User: The target is a UPF0149 family protein from a Gammaproteobacteria bacterium: MSENDLSSLALLASLSLHESELHGLVSGMIVRTPNGDEEAIARLVDRMRPGLCDRHALEQFSKVVFDDLIDPDCAYRLLLPTDEEELSSRVTGLRLWLLGFLEAVRPLAERKLSGPQADFFHEFHADLEQVADMEDVDDSDEDDLEEIEEALSSILEFLRIGVLNMFEIVKDEDI
The starting minibinder is: MKKKMKLKDIKPSYEKNIHHIRNFVKFYKRIKKKGASSSTLTKLFDSFLSTLSEESKEKLLSLLESQ

The two are predicted to dock like this:
């Protein structure tokens, strides 16, 4: 699925929520409830952000995100401002994505988990919190923007793999 | 007042963490067992490899070979 399609659906779903925050929320709700359909996911998101979303467009957005997560080619990617945007905007998008995702998966963090898969979740969740606590980027004053760009690319791929792995774990374990 | 970490300082910790490499290997093997295509596995492997330092690449290859 094209990123342009997701961005368009995000705008239709909400004029108030940043597309990255919405994508993080929806991603986290799907991971948390892997047997839910797009109507159930949209209901959970609407409960978390009351009155801010058009339900029909939110359901369509959620269906696209779900289809990306189950894609056998692992098509899922975090929805952030494109690499044509300022680095500061992309980092802000990442922070908003993390805000939404962490809020959505909080019930998993509160559940009693055991075994090696619980270790992955706790470690991944701690990594998410560390990234969410990162310093803001000022495009005009940073001498190391190229290093920050490289770090961003690596962290985005780490997060993508982590979300895909988390989804498979929760789906396989009925947790 | 505690200062936040720059993104570049978080990245080096992530790249050097053998735990993240082992988690990728587990995920890779899981989807391979579920029938993921050779093309998908190659793309996923190349994408993850591109995020790693040269030392970390050697660790990844070693872990895959030991399996």
């Amino acid at each position: 699925m094209s990123e342009n399609d997701l961005s368009s659906l995000a705008l239709l779903a909400s004029l108030s929520l940043h597309e990255s925050e919405l994508h993080g929320l929806v991603s986290g709700m799907i991971v948390r409830t892997p047997n839910g359909d797009e109507e159930a996911i949209a209901r959970l998101v609407d409960r978390m952000r009351p009155g801010l979303c058009d339900r029909h467009a939110l359901e369509q957005f959620s269906k696209v995100v779900f289809d990306d997560l189950i894609d056998p080619d692992c098509a899922y990617r975090l929805l952030l401002p494109t690499d044509e945007e300022e680095l500061s905007s992309r980092v802000t998008g990442l922070r908003l994505w993390l805000l939404g995702f962490l809020e959505a998966v909080r019930p998993l963090a509160e559940r009693k988990l055991s075994g090696p898969q619980a270790d992955f979740f706790h470690e991944f969740h701690a990594d998410l919190e560390q990234v969410a606590d990162m310093e803001d980027v000022d495009d005009s004053d940073e001498d190391d923007l190229e290093e920050i760009e490289e770090a961003l690319s690596s962290i985005l791929e780490f997060l993508r793999i982590g979300v895909l792995n988390m989804f498979e774990i929760v789906k396989d374990e009925d947790i | 007042m505690k200062k936040k970490m720059k993104l570049k300082d978080i990245k080096p910790s992530y790249e050097k963490n053998i735990h993240h490499i082992r988690n990728f290997v587990k995920f890779y093997k899981r989807i391979k067992k579920k029938g993921a295509s050779s093309s998908t596995l190659t793309k996923l492997f190349d994408s993850f490899l591109s995020t790693l330092s040269e030392e970390s690449k050697e660790k990844l290859l070693s872990l895959l070979e030991s399996q």
Where does it sit?

Expert: Its first helix lies against a hydrophobic patch around target Val131, Met134, Ile155 and Phe158. Its second and third reach target Ile161 and the acidic residues bordering the site. All structures and outcomes here are computed, not measured.

User: What if the binder's methionine 1 goes to serine, isoleucine 10 to leucine and threonine 42 to serine?

Expert: Predicted affinity rises, making this the running best. Leu10 meets target Gln130, Val131 and Ile155, as isoleucine does, while the other positions make no lasting contact. Leucine may fit better, but no swap is isolated.

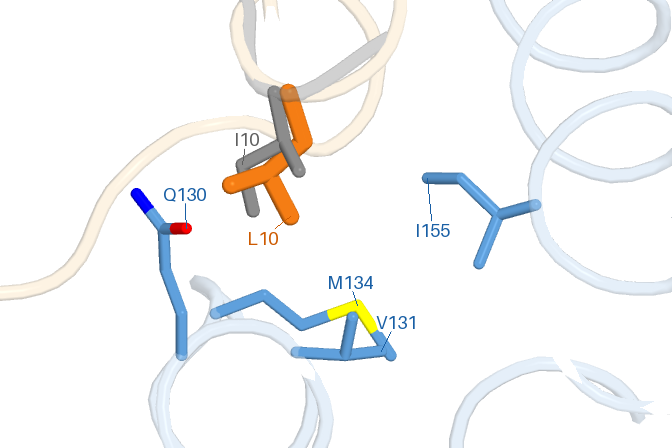
Isoleucine 10 (gray) to leucine (orange), with target Gln130, Val131, Met134 and Ile155 in blue. Here and below, any dashes link polar atoms that lie close in one sampled model; the discussion ignores those that don't recur across predictions.

User: From there, methionine 5 to arginine, phenylalanine 27 to leucine and serine 37 to leucine?

Expert: Predicted affinity falls sharply, so the swaps are dropped. The variant cannot be placed reliably. Beforehand, Phe27 covers target Cys74, Leu164, Asn165 and Glu168, and Met5 touches target Gln130; either loss could matter.

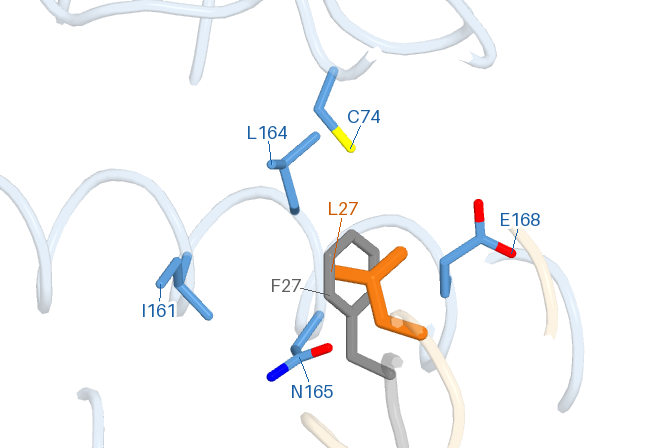
Phenylalanine 27 to leucine, with target Cys74, Leu164, Asn165 and Glu168.

User: Leucine 7 to glutamate, glutamate 15 to valine and threonine 51 to aspartate?

Expert: This step is predicted to diminish binding greatly and is discarded. No dependable pose emerges. Leu7 normally rests on target Met134, Leu152 and Ile155, and Thr51 beside target Glu157, so the new acids could suffer burial and repulsion, respectively.

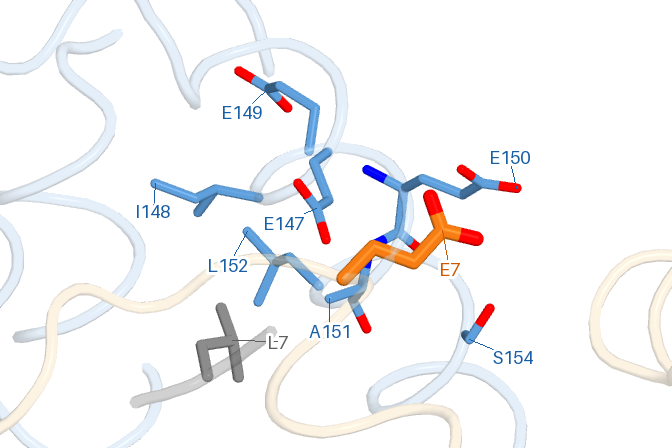
Leucine 7 to glutamate, laid onto the earlier pose, with target Ile148, Ala151 and Leu152.

User: Glutamate 15 to aspartate alone?

Expert: Predicted affinity holds about level, and Glu15 stays. Its glancing contact with target Phe158 disappears, as does packing on that ring by binder Phe48, Thr51 and Leu52. A new hydrogen bond from binder Arg30 to target Asn165 may compensate.

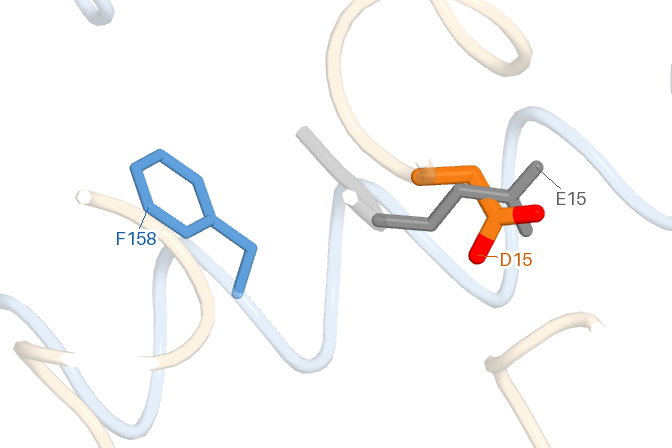
Glutamate 15 to aspartate, with target Phe158.

User: Lysine 11 to proline, glutamate 15 to tyrosine and leucine 52 to phenylalanine?

Expert: Predicted affinity decreases, and the running best stands. There, Lys11 leans on target Glu150, Ala151 and Ser154, and Leu52 on target Phe158. Proline may disrupt the first helix, but the variant's uncertain placement leaves the cause open.

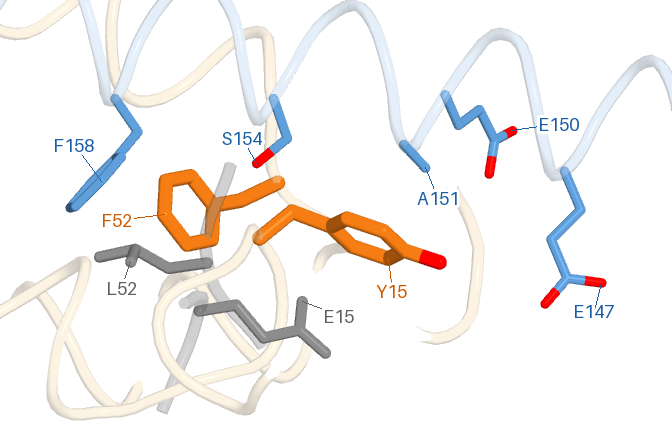
Glutamate 15 to tyrosine and leucine 52 to phenylalanine, with target Ser154 and Phe158.

User: What about phenylalanine 48 to leucine?

Expert: Predicted affinity falls, so Phe48 remains. Its ring lies against target Phe158 and Ile161, whereas leucine only grazes Ile161. The smaller side chain probably underfills this hydrophobic space.

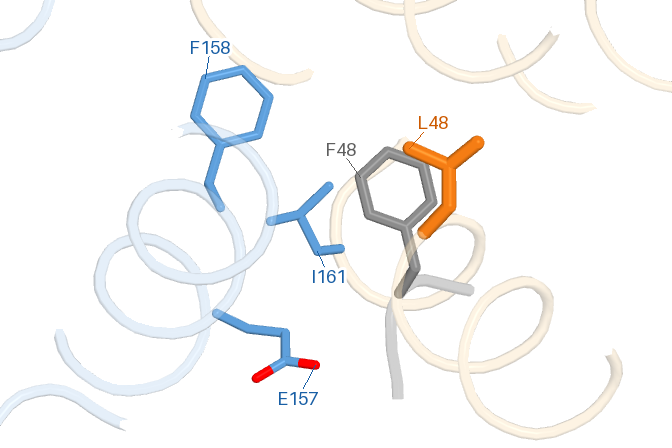
Phenylalanine 48 to leucine, with target Phe158 and Ile161.

User: Proline 12 to glutamate, tyrosine 14 to phenylalanine and asparagine 23 to aspartate?

Expert: Together they are predicted to boost binding, and all carry forward. Phe14 gives up tyrosine's hydrogen bond to the target Asp127 backbone but still contacts target Asp127, Val131, Ile155 and Phe158. Glu12 has no stable partner, though replacing proline may steady the helix. Asp23 stays on target Phe120, uncomfortably near the negative charge of target Glu123.

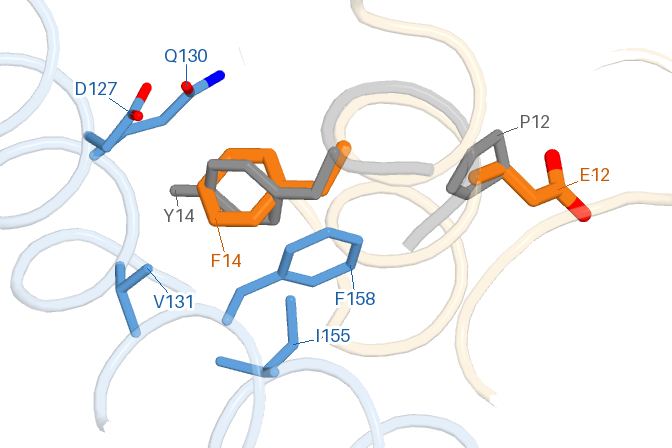
Tyrosine 14 to phenylalanine and proline 12 to glutamate, with target Asp127, Val131, Ile155 and Phe158.

User: Lysine 4 to glutamine, glutamate 15 to lysine and lysine 34 to tyrosine?

Expert: Predicted affinity falls steeply, and none is kept. Gln4 gains a hydrogen bond to the target Asp133 backbone, but Tyr34 merely brushes target Glu168 and Asp172, where lysine forms salt bridges. Losing those charge pairs is a plausible cause.

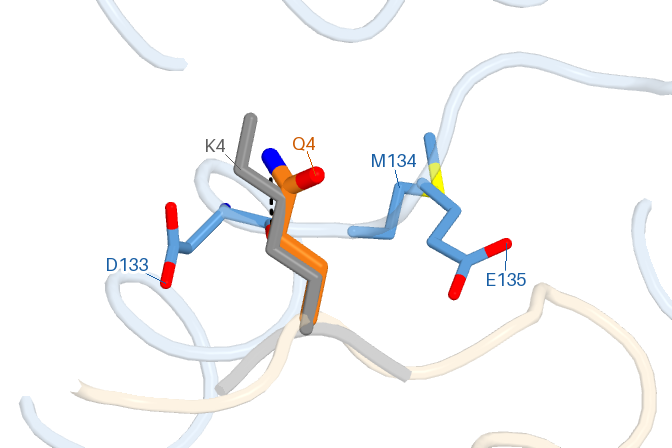
Lysine 4 to glutamine, with target Asp133, Met134 and Glu135.

User: Phenylalanine 14 to glutamate, threonine 51 to serine and leucine 52 to aspartate?

Expert: A large decrease in predicted affinity rules this step out. All three original residues touch target Phe158, and the variant finds no convincing pose. Two acids probably suit this greasy surface poorly.

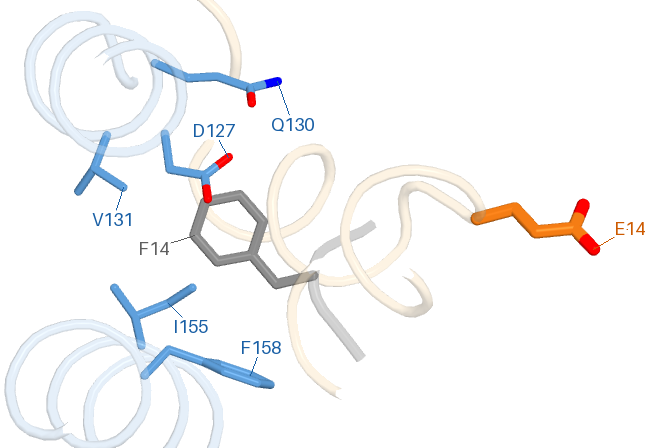
Phenylalanine 14 to glutamate, laid onto the earlier pose, with target Val131, Ile155 and Phe158.

User: Leucine 7 to phenylalanine, histidine 20 to tyrosine and threonine 40 to glutamate?

Expert: Predicted affinity decreases sharply, leaving the running best unchanged. Phe7 shifts from target Ala151 and Leu152 toward Val91, Met134 and Ile148. Tyr20 loses histidine's hydrogen bond to target Asp127. Glu40 trades hydrogen bonds with target Pro72 and Asp73 for a like charge beside Asp73. Any of these could contribute.

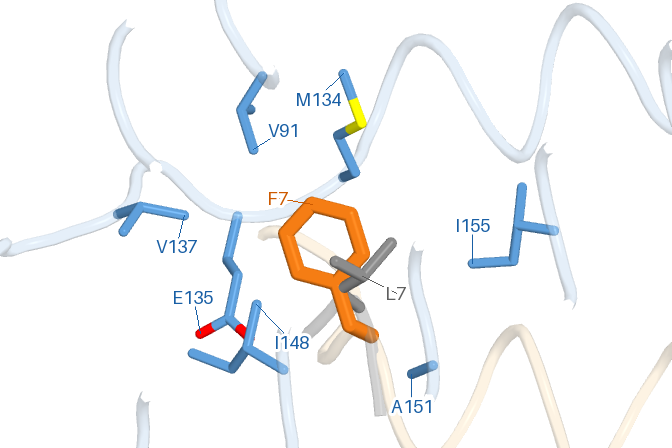
Leucine 7 to phenylalanine, with target Val91, Met134, Ile148 and Ile155.

User: Aspartate 23 to histidine?

Expert: Predicted affinity increases, and His23 joins the running best. It still rests on target Phe120 and now hydrogen-bonds to target Glu123. Replacing a repelling charge with a donor likely explains the gain.

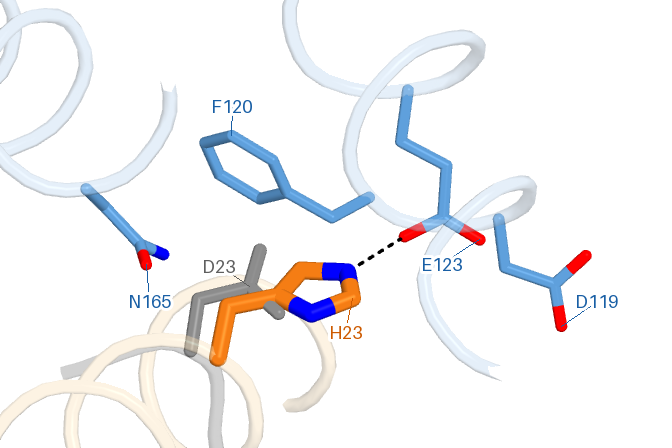
Aspartate 23 to histidine, with target Asp119, Phe120 and Glu123.

User: Methionine 5 to leucine, leucine 10 to arginine and leucine 44 to tyrosine?

Expert: These are predicted to diminish binding greatly and are set aside. Leu5 keeps the backbone hydrogen bond to target Glu135 but leaves target Gln130, which Arg10 now bonds to. Tyr44 adds target Leu164 to its Cys74 contact. The contacts don't clearly explain the fall, though arginine's charge may sit badly by target Met134 and Ile155.

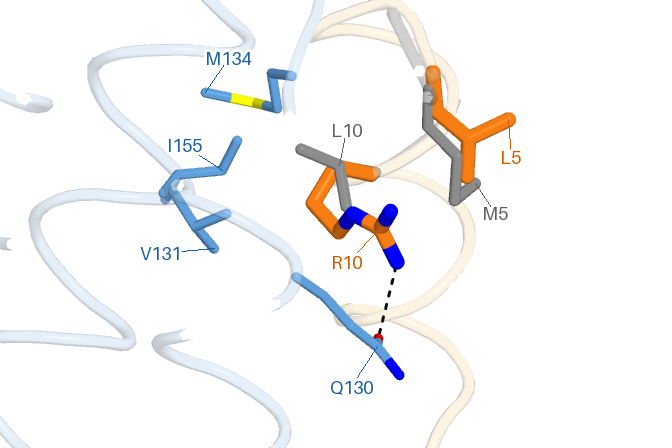
Leucine 10 to arginine and methionine 5 to leucine, with target Gln130, Met134 and Ile155.

User: Lysine 3 to asparagine, leucine 10 to isoleucine and histidine 20 to tyrosine?

Expert: Predicted affinity falls a long way, so nothing carries forward. Tyr20 keeps the bond to target Asp127 but loses target Phe158. Ile10 trades target Gln130 for Val131 and Ile155, while binder Leu7 leaves target Ala151 and Leu152. Both steps containing Tyr20 fare badly, though neither isolates it.

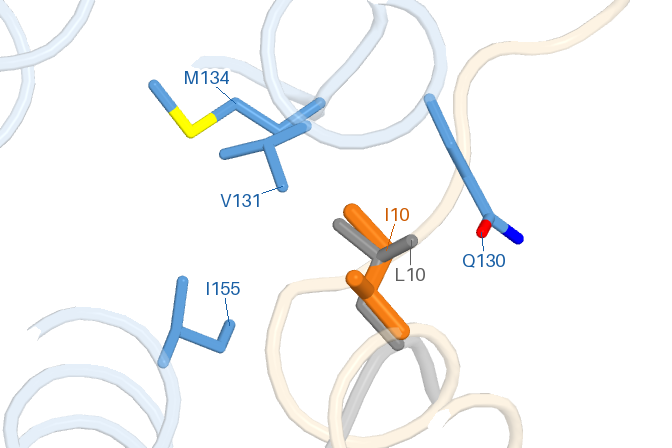
Leucine 10 to isoleucine, with target Val131, Met134 and Ile155.

User: Serine 50 to threonine?

Expert: This swap is predicted to boost binding and is kept. Serine makes no lasting contact, and threonine only skims target Ser154 and Glu157. The benefit may be indirect: binder Lys43 gains a salt bridge to target Asp73, and binder Thr51 regains target Phe158.

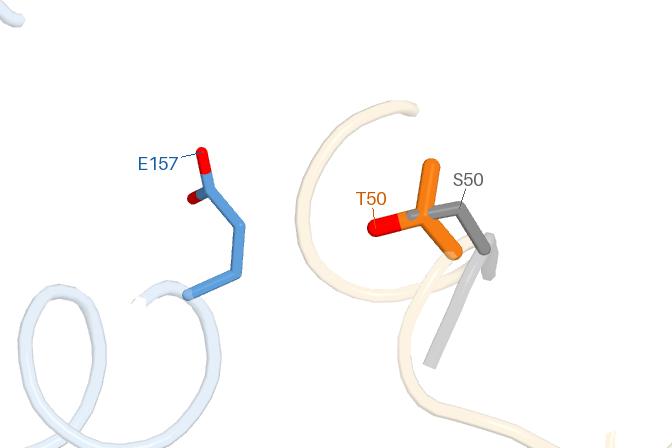
Serine 50 to threonine, with target Glu157.

User: Lysine 4 to proline, isoleucine 31 to leucine and alanine 36 to phenylalanine?

Expert: Predicted affinity hardly moves, and the running best stands. Pro4 removes a like charge near target Arg95, Leu31 keeps target Glu168, and Phe36 grazes target Pro72 and Glu168. Binder Lys43 loses its salt bridge, so gains and losses may cancel.

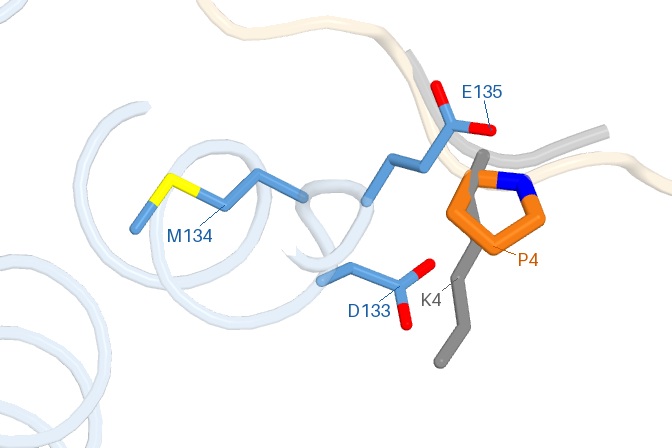
Lysine 4 to proline, with target Asp133, Met134 and Glu135.

User: And isoleucine 31 to leucine by itself?

Expert: Predicted affinity is essentially unchanged, so Ile31 stays. Both isomers lie against target Glu168, suggesting that either shape serves.

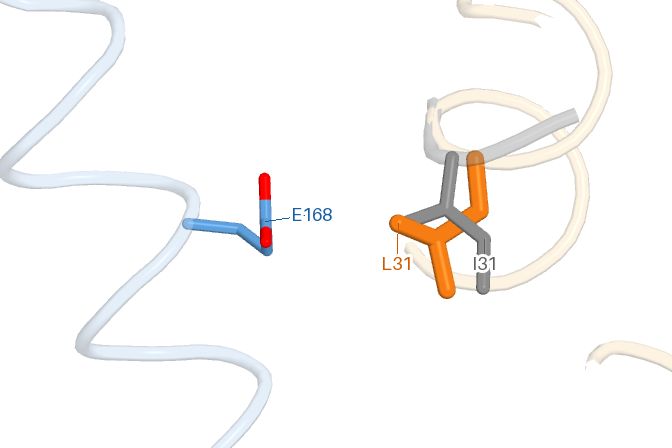
Isoleucine 31 to leucine, with target Glu168.

User: Serine 47 to alanine?

Expert: Predicted affinity stays about the same, and Ser47 is retained. Alanine gives up hydrogen bonds to target Glu157 and Arg160 for faint contacts. Those bonds may add little because water competes for them.

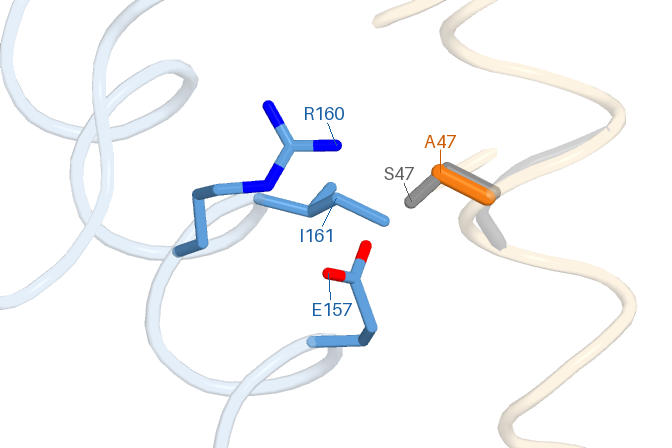
Serine 47 to alanine, with target Glu157, Arg160 and Ile161.

User: Which design is best overall?

Expert: The one carrying Ser1, Leu10, Glu12, Phe14, His23, Ser42 and Thr50, with predicted affinity far above the start: SKKKMKLKDLKESFEKNIHHIRHFVKFYKRIKKKGASSSTLSKLFDSFLTTLSEESKEKLLSLLESQ

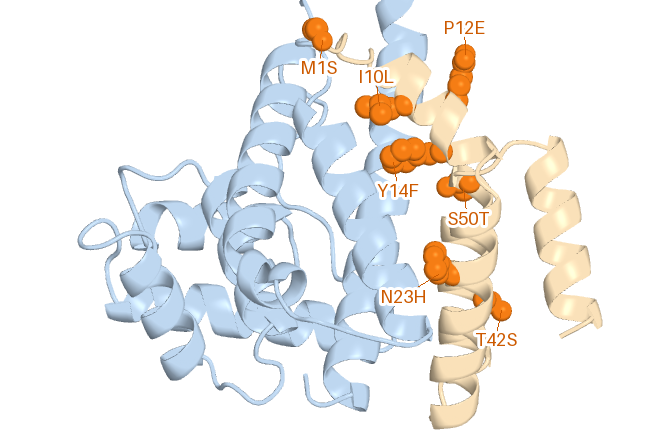
The final complex, target pale blue and binder pale orange, with side chains changed from the start as orange spheres.

User: What does this target want from a binder?

Expert: The predictions favor a hydrophobic center: binder Leu7, Leu10 and Phe14 on the patch around target Met134, Ile155 and Phe158, with binder Phe24, Phe27 and Phe48 around target Ile161. At the acidic rim they favor donors and positive charges: binder His20 for target Asp127, His23 for target Glu123, Lys34 for target Glu168 and Asp172, and Lys43 for target Asp73.

Single swaps support binder His23, Phe48 and Thr50, while positions 15, 31 and 47 tolerate modest changes. Combined swaps argue, less directly, against charges in the hydrophobic center, proline in the first helix and tyrosine at position 20. The predictions also favor keeping binder acids away from the target's own.